Mutations in a minibinder against archaeal ribosomal protein eL30

The binder covered a surface of eL30, a protein of the archaeal large ribosomal subunit, formed by short stretches of helix and the loops beside them. This surface combined exposed backbone and charged groups with aromatic and aliphatic side chains. The binder was a helical protein of 89 residues. All structures and binding outcomes were estimated by computation, and none was measured.

Target sequence: MAYEVREEAVTLENEIKNVLKSGKVVLGTRQTLKLLKLGKLKVVVMAKTAPPDVVSDVNYYAKLSNVPVLVFSGNSYDLGLLCGKPFPVTLLGVIDLGESRLLELVKGEEEGGK

Starting binder sequence: SGSDDEEEFKERLRRAFRNKDFSELREILLMSGKYEAQVRFILRIAKEVFPDEKEFVRIALRVRRLLAKRNLRIAKKFLRVLKEVAKEQ

Here is the predicted structure of the unmutated complex.
């Protein structure tokens, strides 16, 4: 009898946890935008409730750097808790993915954008 | 160093408590108050702003009352955490 491995679906929450554990990230709006402008990020994760001026800046600089943006379905307090922080986090910048499969989620997000 | 969102949030909270901006505090807690760790963080900042225990408790209970009008579950959690923070030395 062969075991069927139940592959858990690749979810944004799980892959954020994976990148926090095995990769390199920056937390916070100012540092994430700084590194995005310098072309040092692989992915940006943005809370759904990010202020309009932050959304505008992220989208502009991410397009210039060909960096995918993933929108987290919760607010910044939800994202902060997911990052193990007792304060809100609006932006999460990914420097090194480690073992995270975050980039596999990009195709689903980009289809929504067309 | 910590997150720049952390320092900005701390200053936002200090300002809101100093100015007794209960509407701002309510909106923050309606979004964060389902998480005990975040409620505790907020109440510790309140204790910094109001080092007198009687004033701290009075301000916190006023916030709790405003929360209860909008979300009783969050207000109950807020009260539970308030009791813990009020006992801290």
């Amino acid at each position: 009898m062969a075991y069927e491995v139940r592959e858990e679906a690749v979810t944004l929450e799980n892959e954020i946890k994976n990148v926090l554990k095995s990769g390199k990230v920056v937390l916070g709006t100012r540092q994430t935008l700084k590194l995005l402008k310098l072309g040092k990020l692989k992915v940006v994760v943005m809370a759904k409730t990010a202020p309009p001026d932050v959304v505008s800046d992220v989208n502009y600089y991410a397009k210039l750097s060909n960096v995918p943006v993933l929108v987290f379905s919760g607010n910044s307090y939800d994202l902060g808790l997911l990052c193990g922080k007792p304060f809100p986090v609006t932006l999460l910048g990914v420097i090194d993915l480690g073992e995270s499969r975050l980039l596999e989620l990009v195709k689903g997000e980009e289809e929504g954008g067309k | 160093s910590g997150s720049d969102d952390e320092e900005e949030f701390k200053e936002r909270l200090r300002r809101a408590f100093r100015n007794k901006d209960f509407s701002e505090l309510r909106e923050i807690l309606l979004m964060s108050g389902k998480y005990e760790a975040q409620v505790r963080f907020i109440l510790r900042i309140a204790k910094e702003v109001f080092p007198d225990e009687k004033e701290f408790v009075r301000i916190a209970l006023r916030v709790r009352r405003l929360l209860a009008k909008r979300n009783l579950r969050i207000a109950k959690k807020f009260l539970r955490v308030l009791k813990e923070v009020a006992k801290e030395q």

In the starting model, binder Asp4 and Asp5 lay against the target segment from Gly28 to Gln31. Binder Phe9, Gln38 and Phe41 met a patch comprising target Tyr77, Pro86, Phe87 and Pro88, while binder Lys34 and Tyr35 faced target Asp78. Each candidate carried mutations in the binder and was compared with the parent sequence, the best design up to that point, which was replaced only when predicted binding improved.

The first candidate, Glu6Met + Phe41Val, was predicted to bind much worse. Met6 kept the contact with target Phe87 and added Pro86, but Val41 reached only Pro86, where the phenylalanine had covered both. Binder Asp4 also lost its hold on target Arg30. The smaller side chain at position 41 may have left a hydrophobic surface partly uncovered.

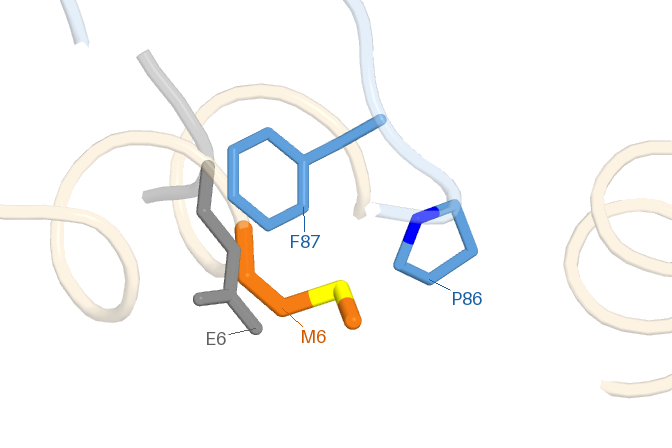
Glu6Met is shown beside target Pro86 and Phe87, with the old side chain gray, the new one orange and target residues blue, as in all close-ups. Here and below, any dashes link polar atoms that lie close in one sampled model; a bond that most other predictions lack is treated as absent in the text.

With Tyr35Pro + Gln38Arg, predicted binding was reduced. Tyr35 had hydrogen-bonded to target Asp78 and rested against Leu81, whereas proline made no stable contact. Arg38 still touched target Tyr77 but lost the glutamine's hydrogen bond to that backbone and its contact with Pro86. The salt bridge from binder Lys34 to target Asp78 also disappeared, suggesting that this whole edge had loosened.

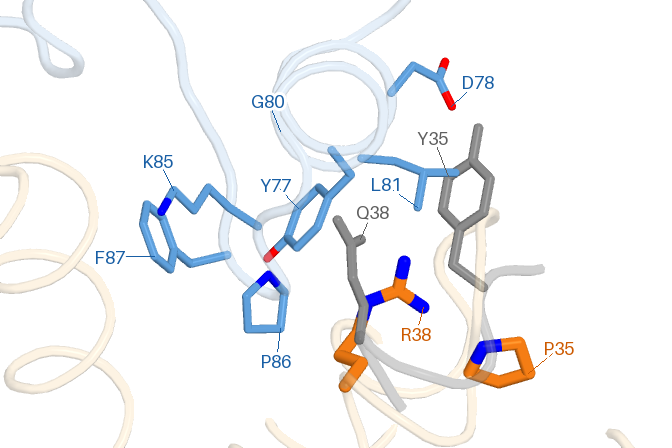
Tyr35Pro and Gln38Arg are shown with target Tyr77, Asp78, Leu81 and Pro86.

Ile28Lys + Gln38His was also predicted to bind worse. His38 retained the glutamine's contacts, added a hydrogen bond to the backbone of target Pro86 and reached Phe87. Lys28, however, only grazed target Tyr77, against which isoleucine had rested, and binder Asp4 and Asp5 lost hydrogen bonds to target Thr29. These losses may have outweighed the local gains.

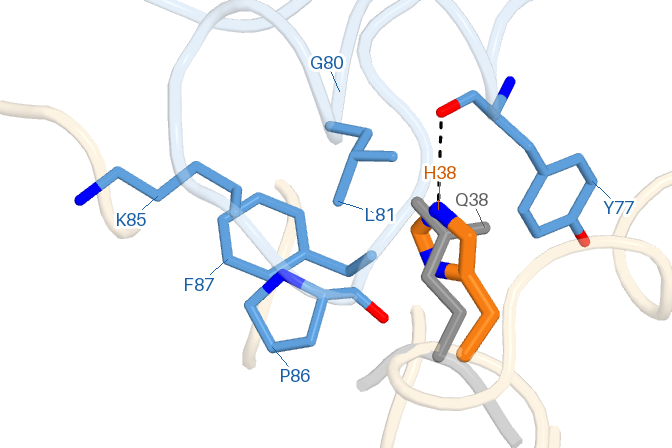
Gln38His is shown among target Tyr77, Leu81, Pro86 and Phe87.

For Glu6Leu + Tyr35Val, predicted binding fell sharply. Leu6 touched target Phe87 as glutamate had. Val35 kept target Leu81 but had neither the reach nor the hydroxyl group to engage Asp78, a plausible source of the decline. Binder Asp5 also lost hydrogen bonds to target Thr29 and Thr90, and a new salt bridge from binder Glu8 to target Arg30 did not compensate.

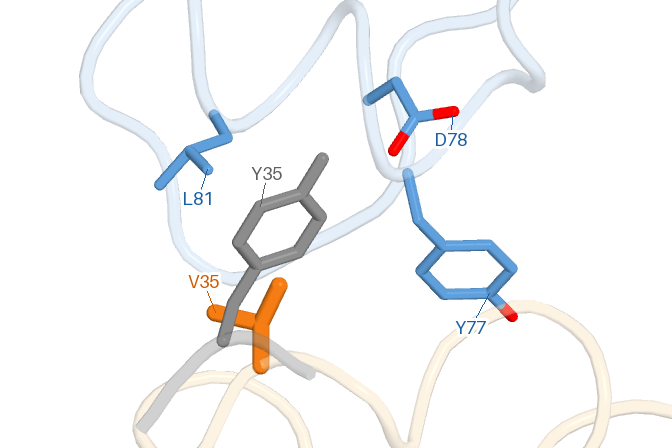
Tyr35Val is shown with target Tyr77, Asp78 and Leu81.

Asp4Ser + Phe9His reduced predicted binding. Asp4 had accepted hydrogen bonds from the backbone of target Thr29, Arg30 and Gln31, at the start of a helix, where free amide groups suit a negative charge. Serine kept only the bond to Arg30. His9 preserved the contacts with target Tyr77, Phe87 and Pro88, although its more polar ring probably suited them less well.

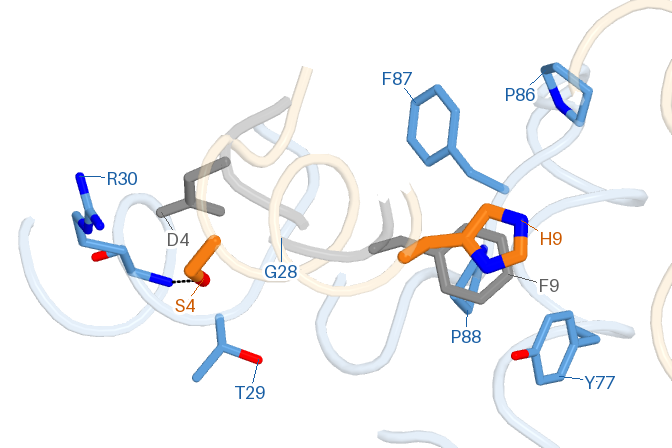
Asp4Ser and Phe9His are shown with target Thr29, Arg30, Tyr77, Phe87 and Pro88.

The candidate Ser3Thr + Phe9Asn was predicted to bind much worse. Ser3 had touched target Phe87 and Phe9 had sat among the target's rings, but the new complex was too uncertain for contacts to be assigned. Exchanging an aromatic ring for a small amide was the more drastic change and the likelier cause.

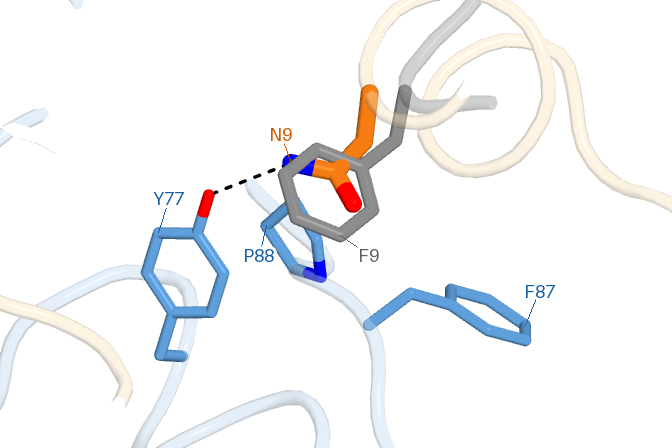
Phe9Asn is shown with target Tyr77, Phe87 and Pro88.

A large drop in predicted binding followed Arg12Gln + Lys34Tyr. Arg12 had only brushed target Tyr77, while Lys34 had formed a salt bridge with target Asp78. The candidate could not be placed reliably on the target, so removal of that charge pair remained only a possible explanation.

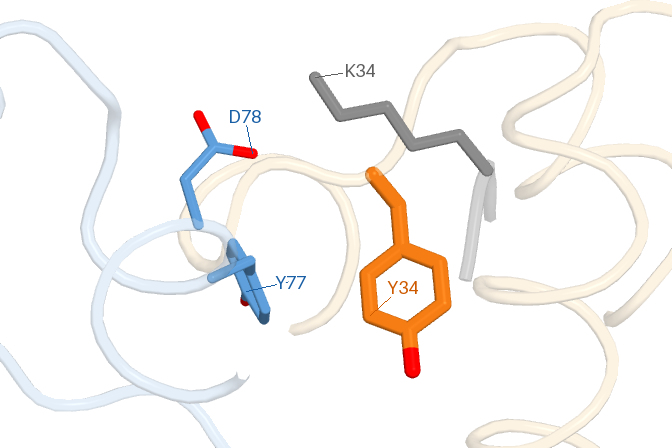
Lys34Tyr is shown near target Tyr77 and Asp78, with the candidate overlaid on the parent's pose.

Arg12Ile + Phe41Lys was likewise predicted to bind far worse, and its binding mode was uncertain. Besides removing the arginine near target Tyr77, it replaced the ring covering target Pro86 and Phe87 with a charged side chain. Lysine would be expected to suit that nonpolar surface poorly, particularly with target Lys85 nearby.

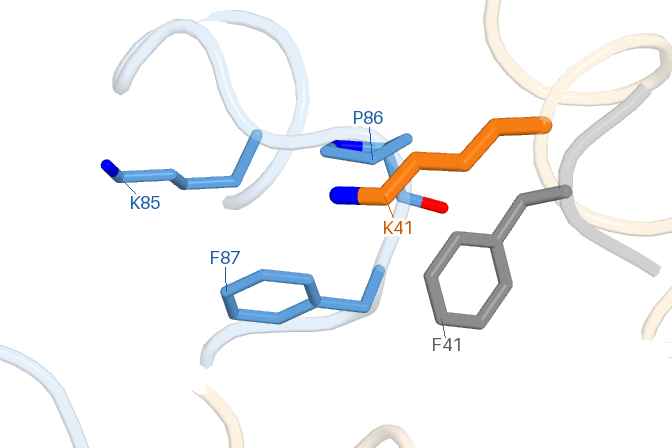
Phe41Lys is shown near target Lys85, Pro86 and Phe87, with the candidate overlaid on the parent's pose.

With Asp5Gly + Glu6Ala, predicted binding was greatly reduced. Asp5 had hydrogen-bonded to the side chain of target Thr29 and to the backbone of Thr29 and Thr90, linking separate parts of the target chain. Glycine lost these bonds, and neighboring binder Asp4 lost several interactions too. Since Ala6 still touched target Phe87, the missing aspartate was the more apparent defect.

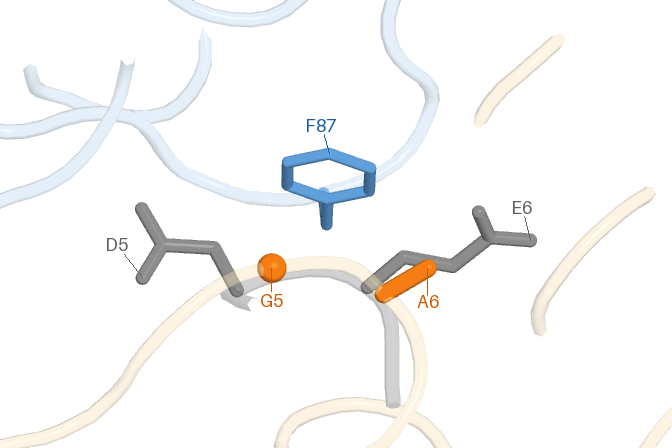
Asp5Gly and Glu6Ala are shown near target Phe87, with the parent overlaid on the new pose.

Asp4Met + Phe41Thr was predicted to bind much worse and gave no dependable model of the complex. Methionine lacked the carboxylate that had engaged the target backbone around Arg30, and threonine lacked the ring that had covered target Pro86 and Phe87. Either loss could have contributed.

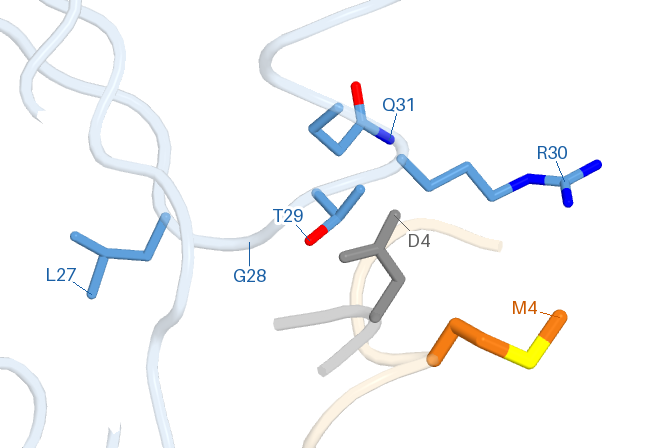
Asp4Met is shown beside the target segment from Leu27 to Gln31.

Ser3Asn + Glu11Arg improved predicted binding. Serine had touched only target Phe87, whereas Asn3 also reached Leu27 and hydrogen-bonded to its backbone. Position 11 made no persistent target contact before or after. The longer polar side chain at position 3 offered the more direct explanation, although an indirect effect of the charge reversal could not be excluded. This candidate became the parent sequence.

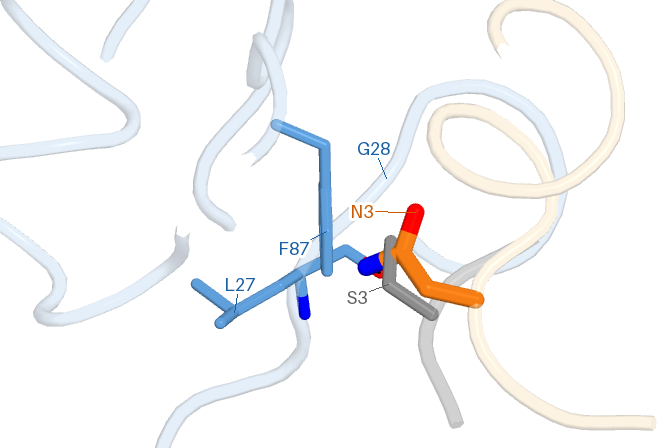
Ser3Asn is shown with target Leu27, Gly28 and Phe87.

Against the new parent, Asp4Tyr + Ala37Leu was predicted to bind worse. Leu37 met target Leu81 and Pro86, where alanine had scarcely reached Pro86. Tyr4 lay against target Arg30 but gave up the aspartate's backbone hydrogen bonds, and binder Asn3 lost its bond to target Leu27. The added hydrophobic contact apparently did not offset these polar losses.

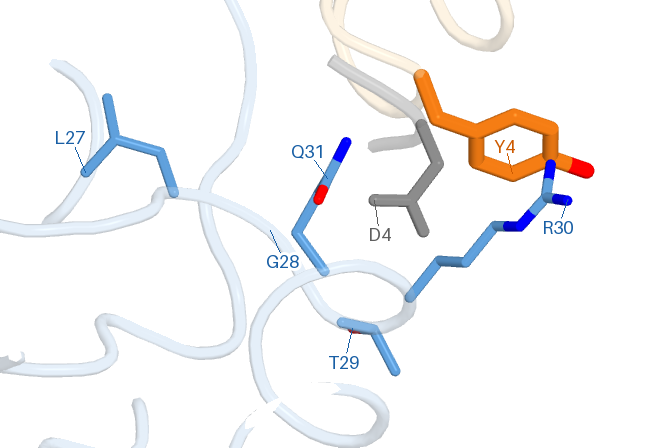
Asp4Tyr is shown beside target Gly28, Thr29, Arg30 and Gln31.

Ser32Ala + Gln38Met was predicted to bind better. Ala32 touched target Tyr77 as serine had. Met38 gave up the hydrogen bond to the Tyr77 backbone but extended its contacts from target Tyr77 and Pro86 to include Leu81 and Phe87. A flexible, nonpolar side chain plausibly filled this hydrophobic recess better than glutamine, though alanine may also have helped by stabilizing its helix. Both mutations were carried forward in the parent sequence.

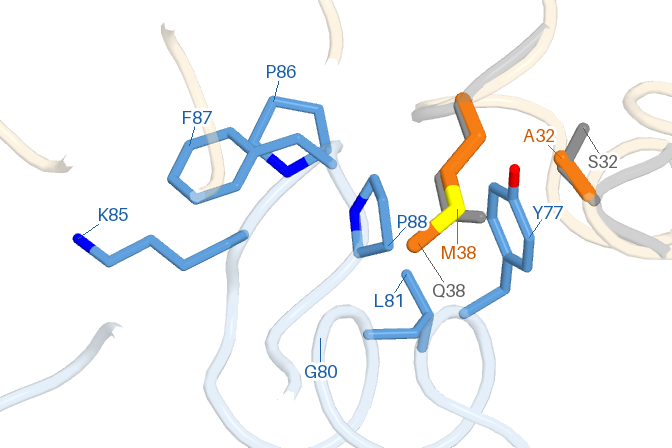
Ser32Ala and Gln38Met are shown with target Tyr77, Leu81, Pro86 and Phe87.

Predicted binding declined with Asp5Glu + Ile28Leu. Glu5 still hydrogen-bonded to target Thr29 but lost the bond to the Thr90 backbone and the contact with Val89, suggesting that side-chain length mattered as well as charge. Leu28 remained against target Tyr77. Elsewhere, binder Asp4 gained a salt bridge with target Arg30, while binder Phe41 lost contact with target Phe87.

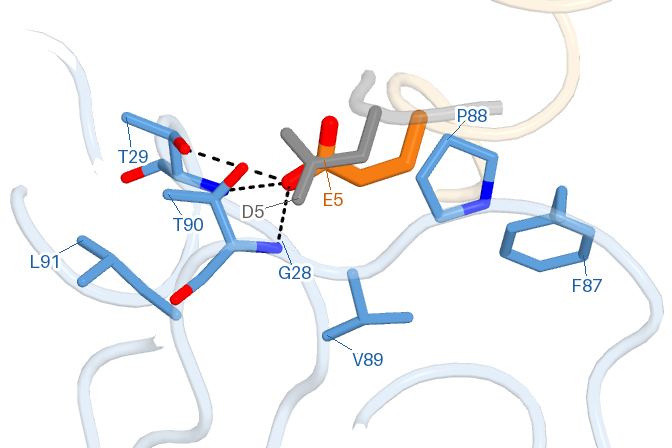
Asp5Glu is shown with target Gly28, Thr29, Val89 and Thr90.

Glu6Met + Arg12Phe was predicted to bind worse. Met6 simply reproduced the contact with target Phe87. In this parent, Arg12 hydrogen-bonded to target Tyr77, whereas Phe12 made no lasting contact. Loss of that bond may have contributed, as may the lost contact between binder Asp5 and target Val89.

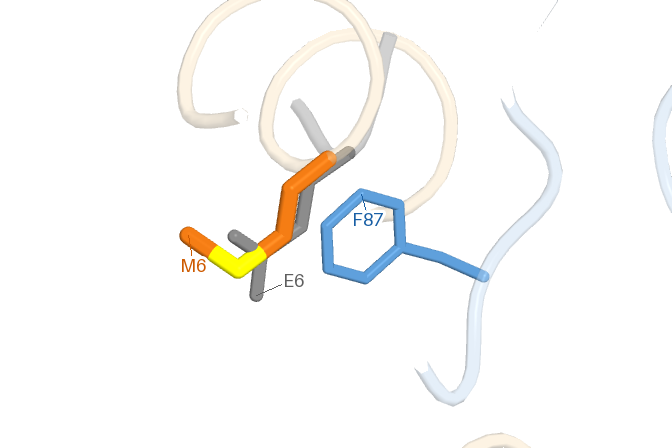
Glu6Met is shown beside target Phe87.

For Asp5Thr + Phe41Ser, predicted binding was strongly reduced. Thr5 touched target Phe87 but made none of the aspartate's hydrogen bonds to Thr29 and Thr90. Ser41 only skimmed target Pro86 and no longer reached Phe87, and the bond from binder Arg12 to target Tyr77 was lost. Polar anchoring and hydrophobic coverage thus appeared to weaken together.

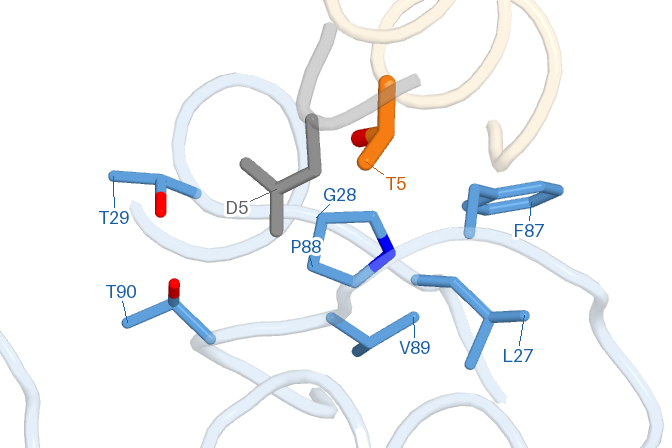
Asp5Thr is shown with target Thr29, Phe87, Val89 and Thr90.

The combination Glu6Arg + Ile28Leu lowered predicted binding. Arg6 kept the contact with target Phe87, but Leu28 made only marginal contact with target Tyr77. Binder Arg12 lost its bond to that tyrosine, and binder Phe41 lost target Phe87. These shifts suggested a poorer fit, without showing which mutation caused it.

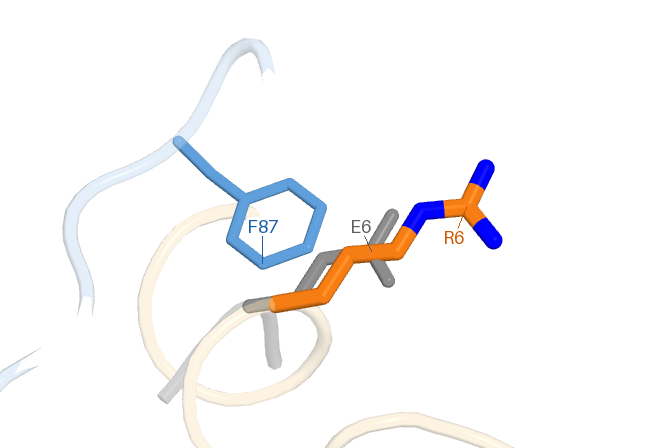
Glu6Arg is shown beside target Phe87.

Asp4Tyr + Phe9Asn was predicted to bind far worse. Tyr4 rested against target Arg30, which Asp4 had only grazed in this parent. Asn9 retained target Pro88 but lost Tyr77 and Phe87, and the bonds from binder Asp5 to target Thr90 and from binder Arg12 to target Tyr77 disappeared. As with the earlier Phe9Asn candidate, the result was consistent with a need for a large ring at position 9.

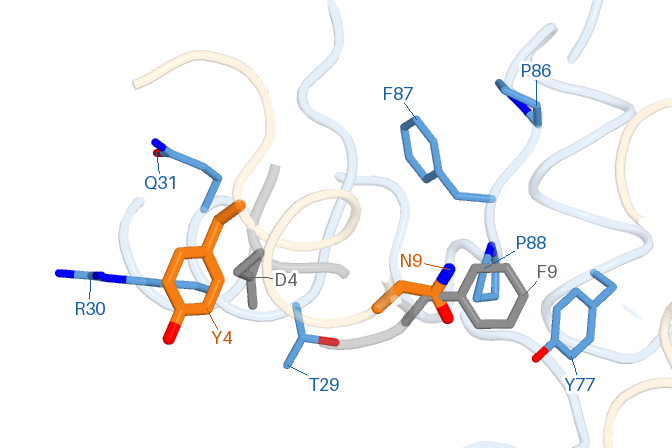
Asp4Tyr and Phe9Asn are shown with target Arg30, Tyr77, Phe87 and Pro88.

With Met31Asn + Glu53Leu, predicted binding was improved. Asn31 kept the methionine's contact with target Tyr77 and added a hydrogen bond to Asn75, so its amide appeared to suit the polar rim of the site. Position 53 had no stable target contact in either form, although an indirect contribution remained possible. Both mutations were retained.

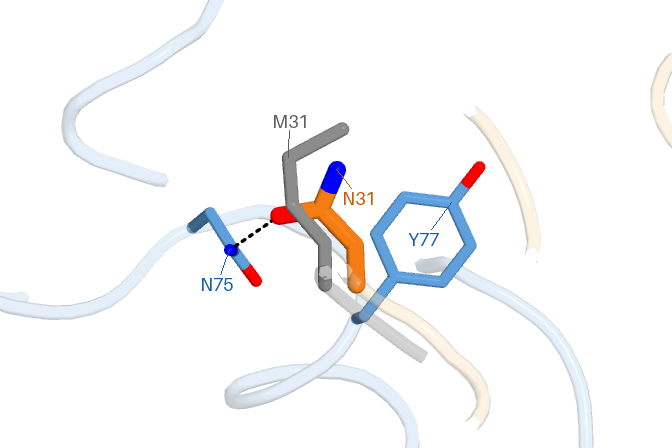
Met31Asn is shown with target Asn75 and Tyr77.

This candidate was the best overall and was predicted to bind much better than the starting design, with a confidently modelled interface. It carried Ser3Asn + Glu11Arg + Met31Asn + Ser32Ala + Gln38Met + Glu53Leu. In its model, binder Asn3 still touched target Leu27 and Phe87, although the hydrogen bond to Leu27 was no longer seen.

Final binder sequence: SGNDDEEEFKRRLRRAFRNKDFSELREILLNAGKYEAMVRFILRIAKEVFPDLKEFVRIALRVRRLLAKRNLRIAKKFLRVLKEVAKEQ

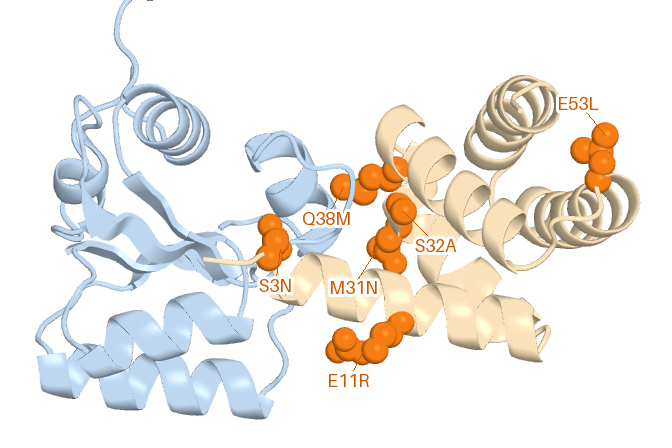
The final complex is shown with the target in pale blue, the binder in pale orange and side chains that differ from the start as orange spheres.

Because mutations were always tested in pairs, the preferences at individual positions remained inferences. The predictions favored nonpolar coverage of target Tyr77, Leu81, Pro86, Phe87 and Pro88, supplied by aromatic rings at binder positions 9 and 41, a flexible methionine at 38, and isoleucine and alanine at 28 and 32. Around this core they favored polar groups of suitable length: aspartates at binder positions 4 and 5 for the target backbone at Thr29, Arg30 and Thr90, Lys34 and Tyr35 for target Asp78, Arg12 for target Tyr77, and asparagines at 3 and 31 beside target Leu27 and Asn75. They disfavored smaller or more polar residues at binder positions 9 and 41, removal of the partners of target Asp78, and replacement of either aspartate, even by glutamate at position 5. No candidate that replaced binder Glu6 improved predicted binding, although the contacts at that position did not explain why.